# Covering the Loops of a Transposase: Questions and Answers on One Minibinder

Q: What surface does the binder cover?

A: The target is an IS200/IS605 family transposase from Bacteria, possibly a single domain of it. The patch at stake is mostly loop: Thr20 to Trp27, then Pro53 and Asp54, then Gly87 to Arg90. Helix residues Lys28, Glu120 and His123 lie at its edge. It mixes greasy side chains (Leu22, Ile26, Phe88, Ile89) with charged ones, so a binder must answer both.

Target sequence: MANTYTQIHLQFVFAVKHRTSLISPIWKKELYLYISGIVENNGHKLLAINGMPDHIHIFIGMRPTQSVSDLLQDIKRNSSLWINQKGFIRGKFEWQEGYGAFSYSKSHVENVINYIHKQEEHHKKQSFREEYLEFLKKFDIDYNEKYIFREPQ

Q: What is the starting point, and how is each change judged?

A: The start is a 91-residue helical minibinder that the model cannot place on the target with confidence. Structures and outcomes alike are computed, not measured: each effect is read from how a structure prediction model scores the interface, with no laboratory test behind it. Each mutant is compared with the template, the best design so far, and takes over that role only if it is called better.

Starting design: GEEEIDKIADKVYDKIQKIIKDEKLDDEEKIDKIVELLRKEIKILRKNGLESHIQRLLRYGLQPISEFSEDKEPDEVSDFEKKVLEKLEEQ

Predicted complex (target, then binder):
């Protein structure tokens, strides 16, 4: 893409279906590597990836070659198929429908990377639902509390 | 075979589920019982030349922690699983 110059940085956030804490320390790093490969095979740059047993944060430098919707569909569909094919859990793994996507300027990239790397520390003080609501408020996104990620069942 | 390992993993899953659900045990007692169970099963796998299946045993054995820890937030589930894994690696 000659003569196209972009600085587009996006954080994606989505959760395991029903917010079940299925992503175990034993295999989460394999999952992160697999997702990183999907991101890079789509031509984007992985900046950070981390999460908790019930949700994931993915931060990328995105090239303007596809929609966010198409990229998230590719990530979620292929990673869930892979998790199930690998037999990481007893039963079926699914992501919750929906996702959050938040854009950042170049000047915020390092702060976002550090935030994502500290997910375990952060969530000792704040639930995922509280974190997600804070994102929606900071980005001035209208929402209905009844339809935002439910507490773990 | 793989069928045999699945049966072993299912039995470990059921035992760990009972430990997690035991209201008479605190977290440290649950962790210690889970570690003792897993150490015994890992030793059996190694003795029978099935060391390649240890990761499958651990994946299944830890899953009841996430499924049946109704009183735990996700970070507490993660910490519990990490404590089990850390103790399994101690000599």
């Amino acid at each position: 893409m000659a003569n196209t110059y972009t600085q587009i940085h996006l954080q994606f956030v989505f959760a395991v279906k029903h917010r079940t804490s299925l992503i175990s320390p034993i295999w989460k790093k394999e999952l992160y590597l697999y997702i990183s490969g999907i991101v890079e095979n789509n031509g984007h740059k992985l900046l950070a990836i981390n999460g908790m047993p019930d949700h994931i944060h993915i931060f990328i430098g995105m090239r303007p070659t596809q929609s966010v919707s198409d990229l998230l569909q590719d990530i979620k569909r292929n990673s869930s198929l892979w998790i199930n094919q690998k037999g990481f859990i007893r039963g079926k793994f699914e992501w919750q429908e929906g996702y959050g996507a938040f854009s950042y300027s170049k000047s915020h990239v390092e702060n976002v990377i550090n935030y994502i790397h500290k997910q375990e520390e952060h969530h000792k003080k704040q639930s995922f639902r509280e974190e997600y609501l804070e994102f929606l408020k900071k980005f001035d996104i209208d929402y209905n509390e009844k339809y935002i990620f439910r507490e773990p069942q | 075979g793989e069928e045999e390992i699945d049966k072993i993993a299912d039995k470990v899953y059921d035992k760990i589920q009972k430990i997690i659900k035991d209201e008479k045990l605190d977290d440290e007692e649950k962790i210690d019982k889970i570690v003792e169970l897993l150490r015994k099963e890992i030793k059996i796998l190694r003795k029978n030349g099935l060391e390649s299946h240890i990761q499958r045993l651990l994946r299944y054995g830890l899953q009841p922690i996430s499924e049946f820890s109704e009183d735990k937030e996700p970070d507490e589930v993660s910490d519990f699983e990490k404590k089990v894994l850390e103790k399994l690696e101690e000599q």

## 1. Positions 73 and 75

Q: Glu73 lies in a loop of the binder and Asp75 in helix 4. Neither has a dependable contact, since the start has no confident placement. What happens with the replacements E73Q and D75S together?

A: The mutant is predicted to bind better and becomes the template. Gln73 lightly touches target Ser127 and Glu151, while the Ser75 side chain hydrogen-bonds to the backbone of His123. Removing two negative charges, one of them near Glu151, may help, but the pair was not separated.

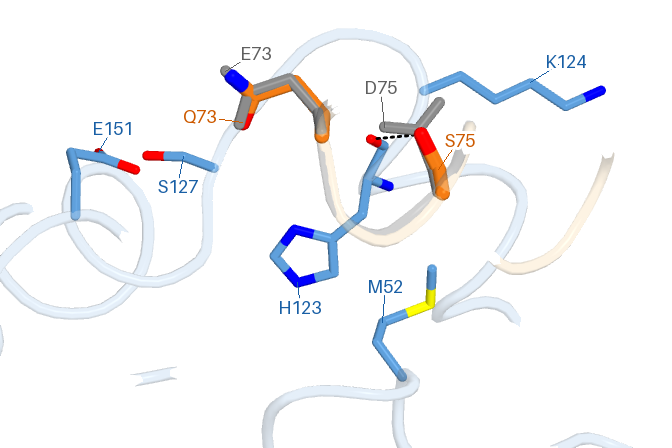
Close-up of E73Q and D75S, with the old side chains gray, the new ones orange and target residues Met52, His123, Lys124, Ser127 and Glu151 blue. Each close-up shows one of several predicted models, with close polar atoms joined by dashes; the text follows the consensus of the predictions, so the two can differ.

## 2. Position 63

Q: Gln63, in helix 3, packs against target Leu22, Ile89 and Arg90, and its side chain hydrogen-bonds to the backbone of Arg90. Can the shorter, charged Asp take over through Q63D?

A: Predicted affinity falls sharply, and the template stays. The mutant has no reliable placement, so no new contacts can be read. Asp is probably too short and too charged to replace Gln beside Leu22 and Ile89, even with Arg90 close by.

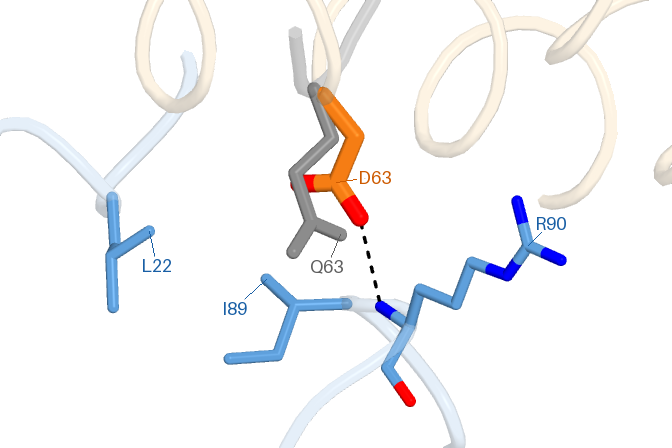
Close-up of Q63D beside target residues Leu22, Ile89 and Arg90.

## 3. Positions 13 and 67

Q: Tyr13, in helix 1, packs on target Arg90. Glu67, in helix 3, makes only slight contact with Leu22 and Arg90. What do Y13F and E67Y do as a pair?

A: The mutant is predicted to bind more weakly, so the template is kept. Its position on the target is uncertain. The pair removes a hydroxyl and a negative charge, either of which might matter near Arg90, but the result cannot be assigned to one replacement.

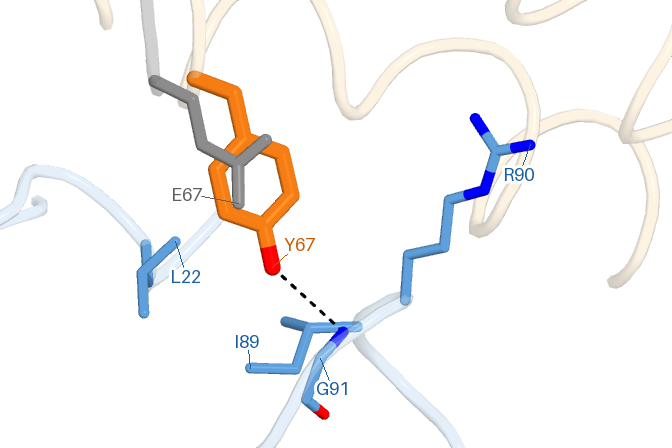
Close-up of E67Y with target residues Leu22, Ile89, Arg90 and Gly91.

## 4. Positions 10 and 59

Q: Asp10, in helix 1, forms a salt bridge with target Arg90. Arg59, in helix 3, forms one with Glu30 and packs on Phe88. How does the template fare with D10Q and R59W?

A: By the score, this mutant is far inferior, and the template is unchanged. No trustworthy contacts replace the old ones. Neither Gln nor Trp carries a charge, so both salt bridges are presumably lost; which loss weighs more is not shown here.

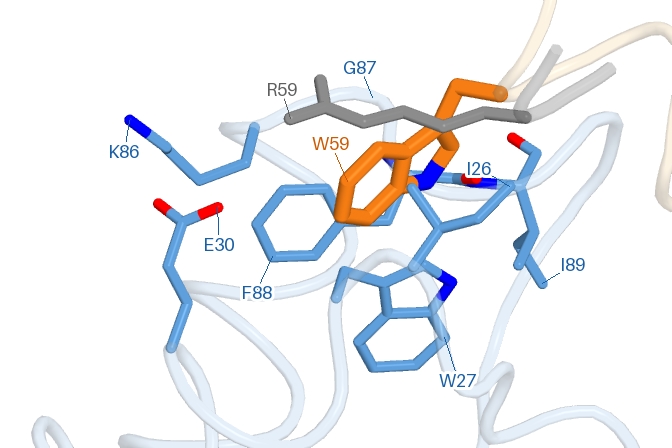
Close-up of R59W, laid onto the earlier design's pose, with target residues Ile26, Trp27, Glu30, Lys86, Gly87, Phe88 and Ile89.

## 5. Position 85

Q: Leu85, in helix 4, packs on target Ile26. What if L85E puts a charge there?

A: The modelled interaction gets much weaker, and the template remains. The model no longer settles on a placement. A likely reason is that a negative charge is a poor partner for greasy Ile26.

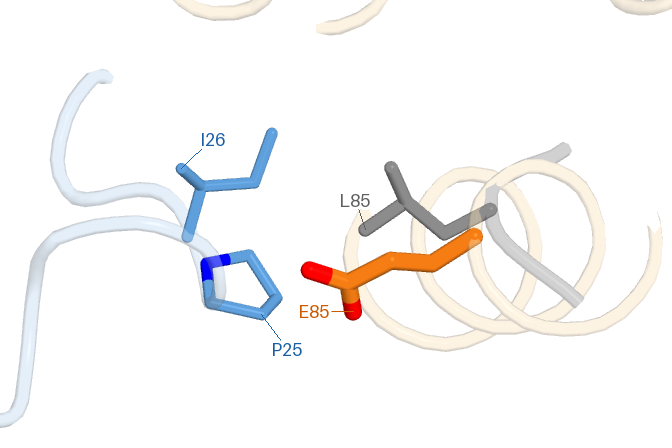
Close-up of L85E beside target residues Pro25 and Ile26.

## 6. Position 81

Q: Glu81, in helix 4, hydrogen-bonds to target Ser24 and packs on Pro25. Does it matter if E81K reverses its charge?

A: Hardly: predicted binding is about the same, and the template is kept. Lys81 still packs on Pro25 but drops the bond to Ser24. Elsewhere, Arg59 exchanges its salt bridge with Glu30 for a hydrogen bond to the backbone of Gly87, Ser66 reaches Leu22, Pro74 reaches Pro53, and Ser75 loses its bond to His123. Gains and losses seem to balance, which suggests that the sign of the charge counts for little here.

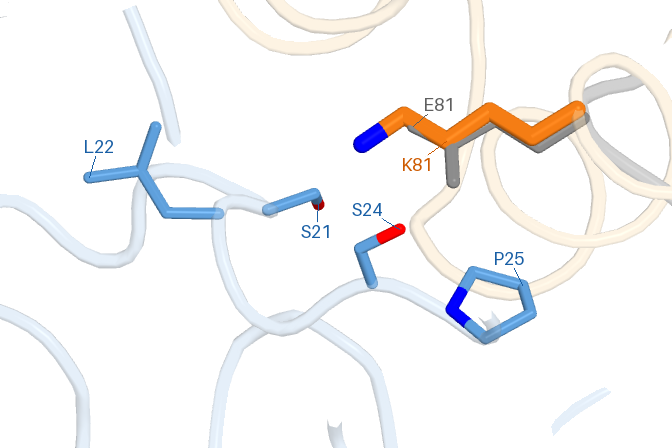
Close-up of E81K with target residues Ser21, Leu22, Ser24 and Pro25.

## 7. Position 62

Q: Leu62, in helix 3, also packs on target Ile26. Will polar Asn serve there, as L62N?

A: Predicted affinity drops by a large margin, leaving the template in place. The mutant gives no dependable contacts. Asn is similar in size to Leu but polar, so lost greasy contact with Ile26 is a plausible cause.

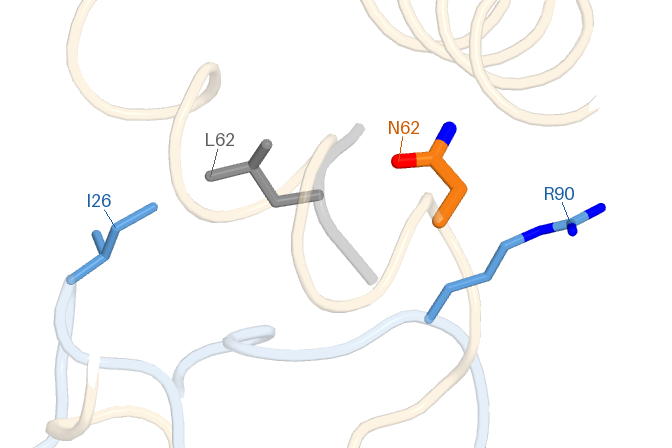
Close-up of L62N, laid onto the earlier design's pose, with target residues Ile26 and Arg90.

## 8. Position 10 alone

Q: Asp10 and its salt bridge with target Arg90 come up again, this time without a second change. What does D10Y do?

A: It is predicted to bind far more weakly, and the template stands. No confident placement emerges. Tyr has no negative charge to offer Arg90, which probably explains much of the loss and fits the earlier mutant carrying D10Q.

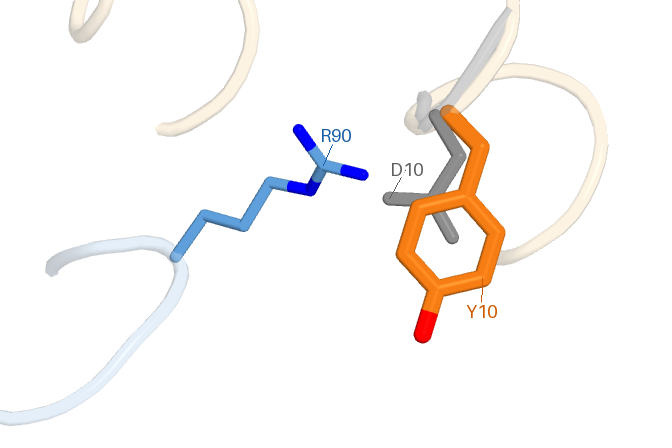
Close-up of D10Y, laid onto the earlier design's pose, beside target residue Arg90.

## 9. Position 62 with Tyr

Q: Could a large aromatic ring replace Leu62 against target Ile26, through L62Y?

A: The mutant is predicted to bind worse, so the template holds. Its contacts cannot be read with confidence. Tyr is bulkier than Leu and may not fit the space available.

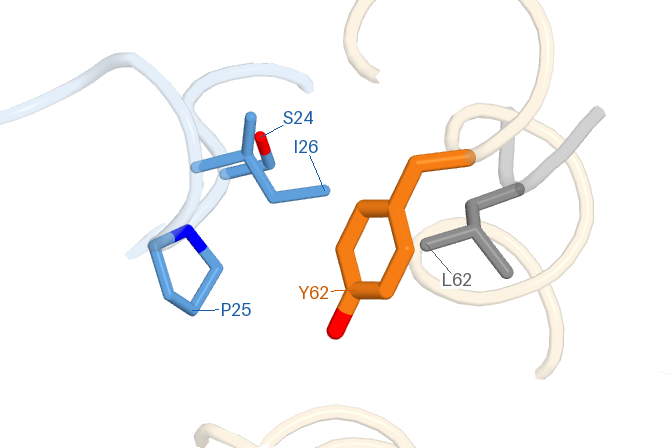
Close-up of L62Y with target residues Ser24, Pro25 and Ile26.

## 10. Position 62 with Phe

Q: L62F keeps the ring but leaves out the hydroxyl, so the side chain facing target Ile26 stays fully greasy, as Leu62 is. Is that enough?

A: No; by the score it is far inferior, and the template is retained. Again the model finds no reliable placement. Greasiness alone does not seem to suffice, and size may be the problem, though the contacts do not explain why Phe fares worse than Tyr.

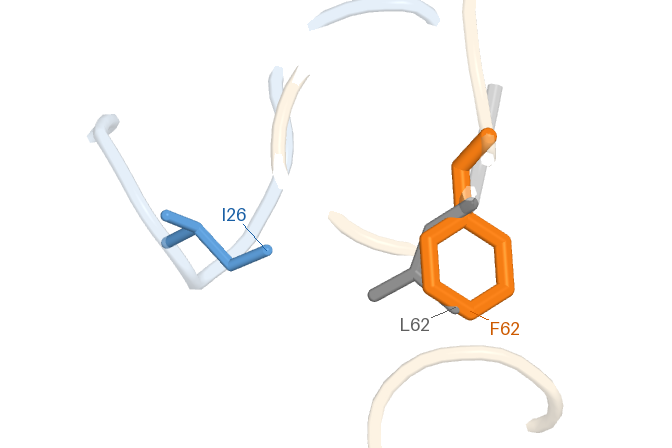
Close-up of L62F, laid onto the earlier design's pose, beside target residue Ile26.

## 11. Position 74

Q: Pro74, in helix 4, packs on target Asp54. What changes with the small, polar Ser of P74S?

A: Predicted binding barely moves, and the template is kept. Ser74 still packs on Asp54 and adds hydrogen bonds to both its side chain and its backbone, while binder Asp14 gains a salt bridge with Arg90. Why these additions bring no predicted gain is not clear from the contacts.

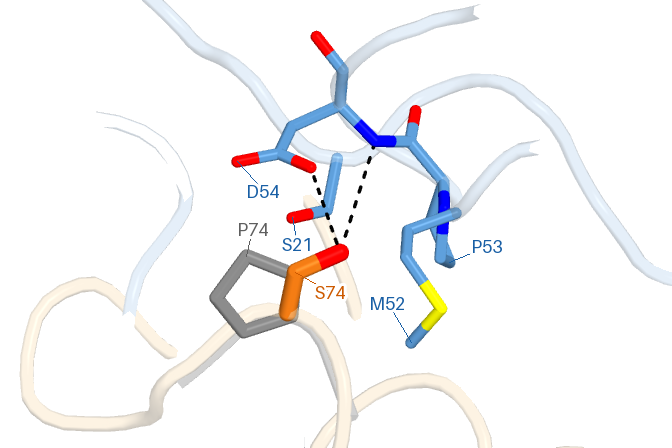
Close-up of P74S with target residues Ser21, Met52, Pro53 and Asp54.

## 12. Positions 59 and 63

Q: Arg59 bridges to target Glu30 and packs on Phe88; Gln63 packs on Leu22, Ile89 and Arg90 and bonds to the backbone of Arg90. What follows from R59K with Q63G?

A: The modelled interaction becomes far weaker, and the template carries on. No trustworthy contacts remain. Lys keeps the positive charge, whereas Gly has no side chain with which to do Gln63's work. That may be the larger loss, but the two changes came together.

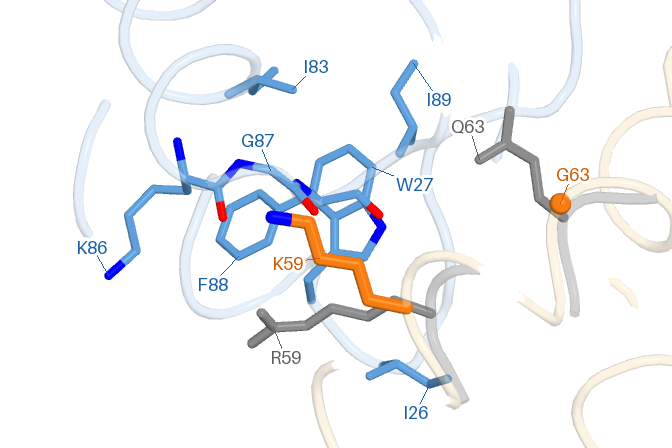
Close-up of R59K and Q63G, laid onto the earlier design's pose, with target residues Ile26, Trp27, Ile83, Lys86, Gly87, Phe88 and Ile89.

## 13. Position 85 with Ile

Q: Leu85 packs on target Ile26. Does L85I, another greasy residue of equal size, alter the result?

A: The two are rated about equal, so the template stays. Ile85 packs on Ile26 just as Leu85 does, which suggests that greasy character matters more here than the exact branching.

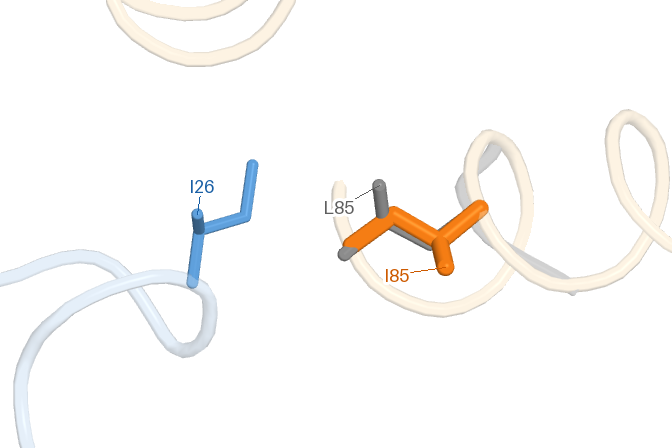
Close-up of L85I beside target residue Ile26.

## 14. Position 82

Q: Lys82, in helix 4, forms a salt bridge with target Glu120 and packs on Pro25, although it sits near the like-charged Lys28. Can Arg stand in, as K82R?

A: Predicted affinity falls, and the template is unchanged. The placement becomes uncertain. Both residues are positive, so charge does not account for the loss; Arg's larger head group might fit less well near Lys28.

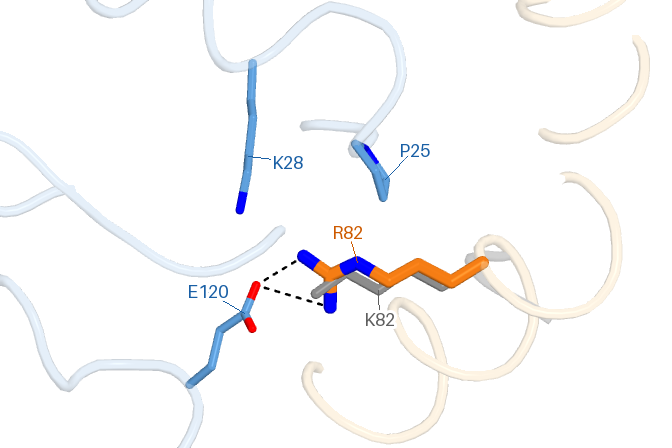
Close-up of K82R with target residues Pro25, Lys28 and Glu120.

## 15. Position 81 with Tyr

Q: Glu81 bonds to target Ser24 and packs on Pro25. What does an aromatic side chain do there, through E81Y?

A: The mutant is predicted to bind much more tightly and becomes the new template. Tyr81 packs on Ser24, Pro25 and Ile26. Nearby, Tyr60 now packs on Gly87, and Ser66 shifts its packing from Ser21 to Leu22. A broad aromatic ring probably suits Pro25 and Ile26 better than a charged chain does.

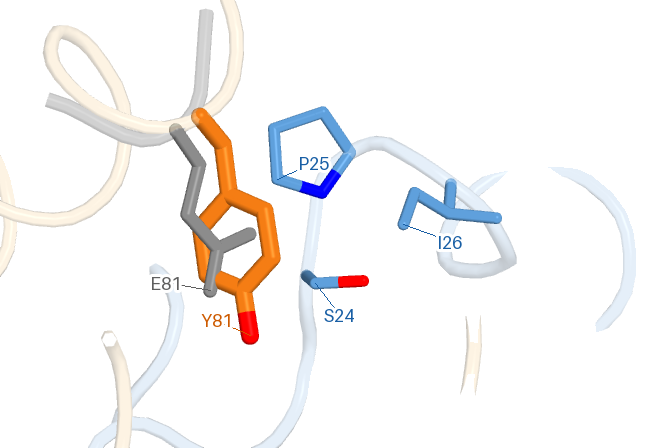
Close-up of E81Y with target residues Ser24, Pro25 and Ile26.

## 16. Position 81 with Phe

Q: Tyr81 now packs on target Ser24, Pro25 and Ile26. Is its hydroxyl needed, or will Y81F do?

A: Phe is inferior by the score, and the template with Tyr81 is kept. Phe81 touches the same three residues. Elsewhere, Arg59 loses its salt bridge with Glu30 but packs on Ile26, Tyr60 leaves Ile89, and Gln63 leaves Leu22. The hydroxyl appears to help, though no direct contact shows how.

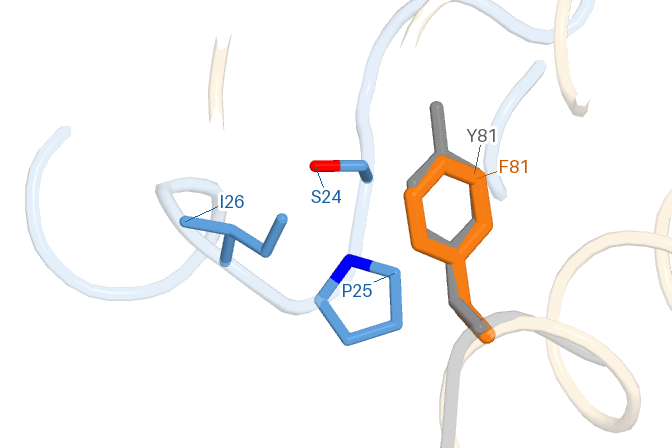
Close-up of Y81F with target residues Ser24, Pro25 and Ile26.

## 17. Position 59 with Leu

Q: Arg59 holds a salt bridge with target Glu30 and packs on Phe88. What if R59L gives up the charge for a greasy side chain?

A: This mutant is predicted to bind better and becomes the template. Leu59 packs on Ile26, Trp27 and Phe88, while Tyr60 no longer packs on Gly87. Wider greasy contact seems to outweigh the lost salt bridge.

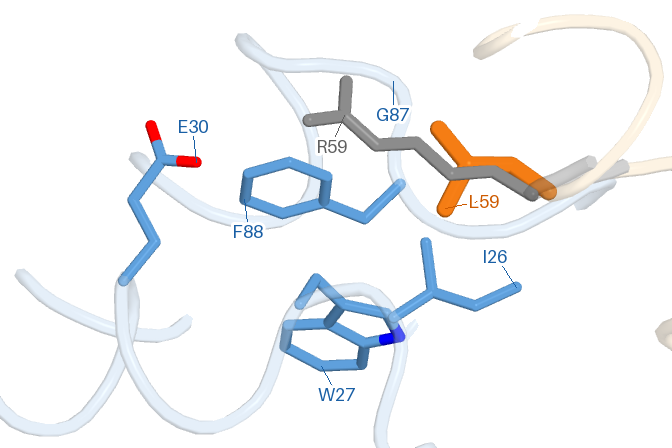
Close-up of R59L with target residues Ile26, Trp27, Glu30, Gly87 and Phe88.

## The best design

Q: Which design ends up ahead?

A: The last template, which carries E73Q, D75S, E81Y and R59L, is the best overall. It is predicted to bind far better than the start, and its modelled placement is confident.

Final design: GEEEIDKIADKVYDKIQKIIKDEKLDDEEKIDKIVELLRKEIKILRKNGLESHIQRLLLYGLQPISEFSEDKQPSEVSDFYKKVLEKLEEQ

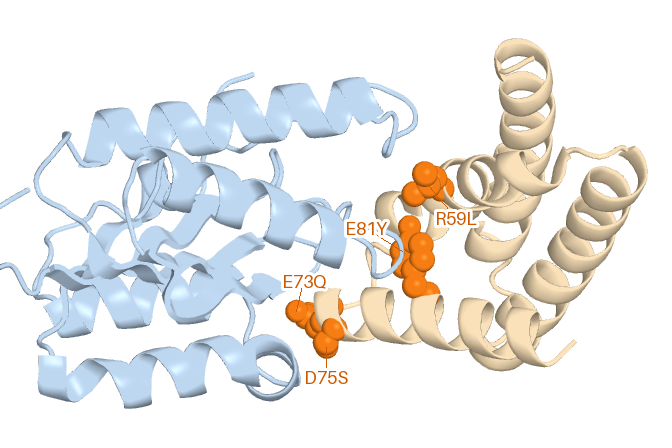
The whole final complex, with the target pale blue, the binder pale orange and the side chains that differ from the start shown as orange spheres.

## What this target wants from a binder

Q: Which positions carry the interface, and what does each need?

A: The predictions favor greasy or aromatic side chains around target Ile26: Tyr at 81, Leu at 59, and Leu or Ile at 85. Position 62 favors Leu over Asn, Tyr and Phe, although the final model lists no contact for it.

Around Arg90, they favor a negative charge at position 10 and Gln at 63, whose side chain bonds to the Arg90 backbone. Lys suits position 82, facing Glu120, better than Arg does. Position 74 tolerates Pro or Ser beside Asp54. Gln73 and Ser75 help as a pair, with their separate shares unknown, and the roles of Tyr13 and Glu67 are equally unresolved.

Q: What is best avoided?

A: The predictions disfavor a charge at 85, a polar or bulky side chain at 62, and loss of the acid at 10. A salt bridge is not always worth keeping: the one at 10 seems valuable, while the one at 59 gives way to greasy packing. All of this is a guide for design, and whether any of these proteins really binds remains unknown.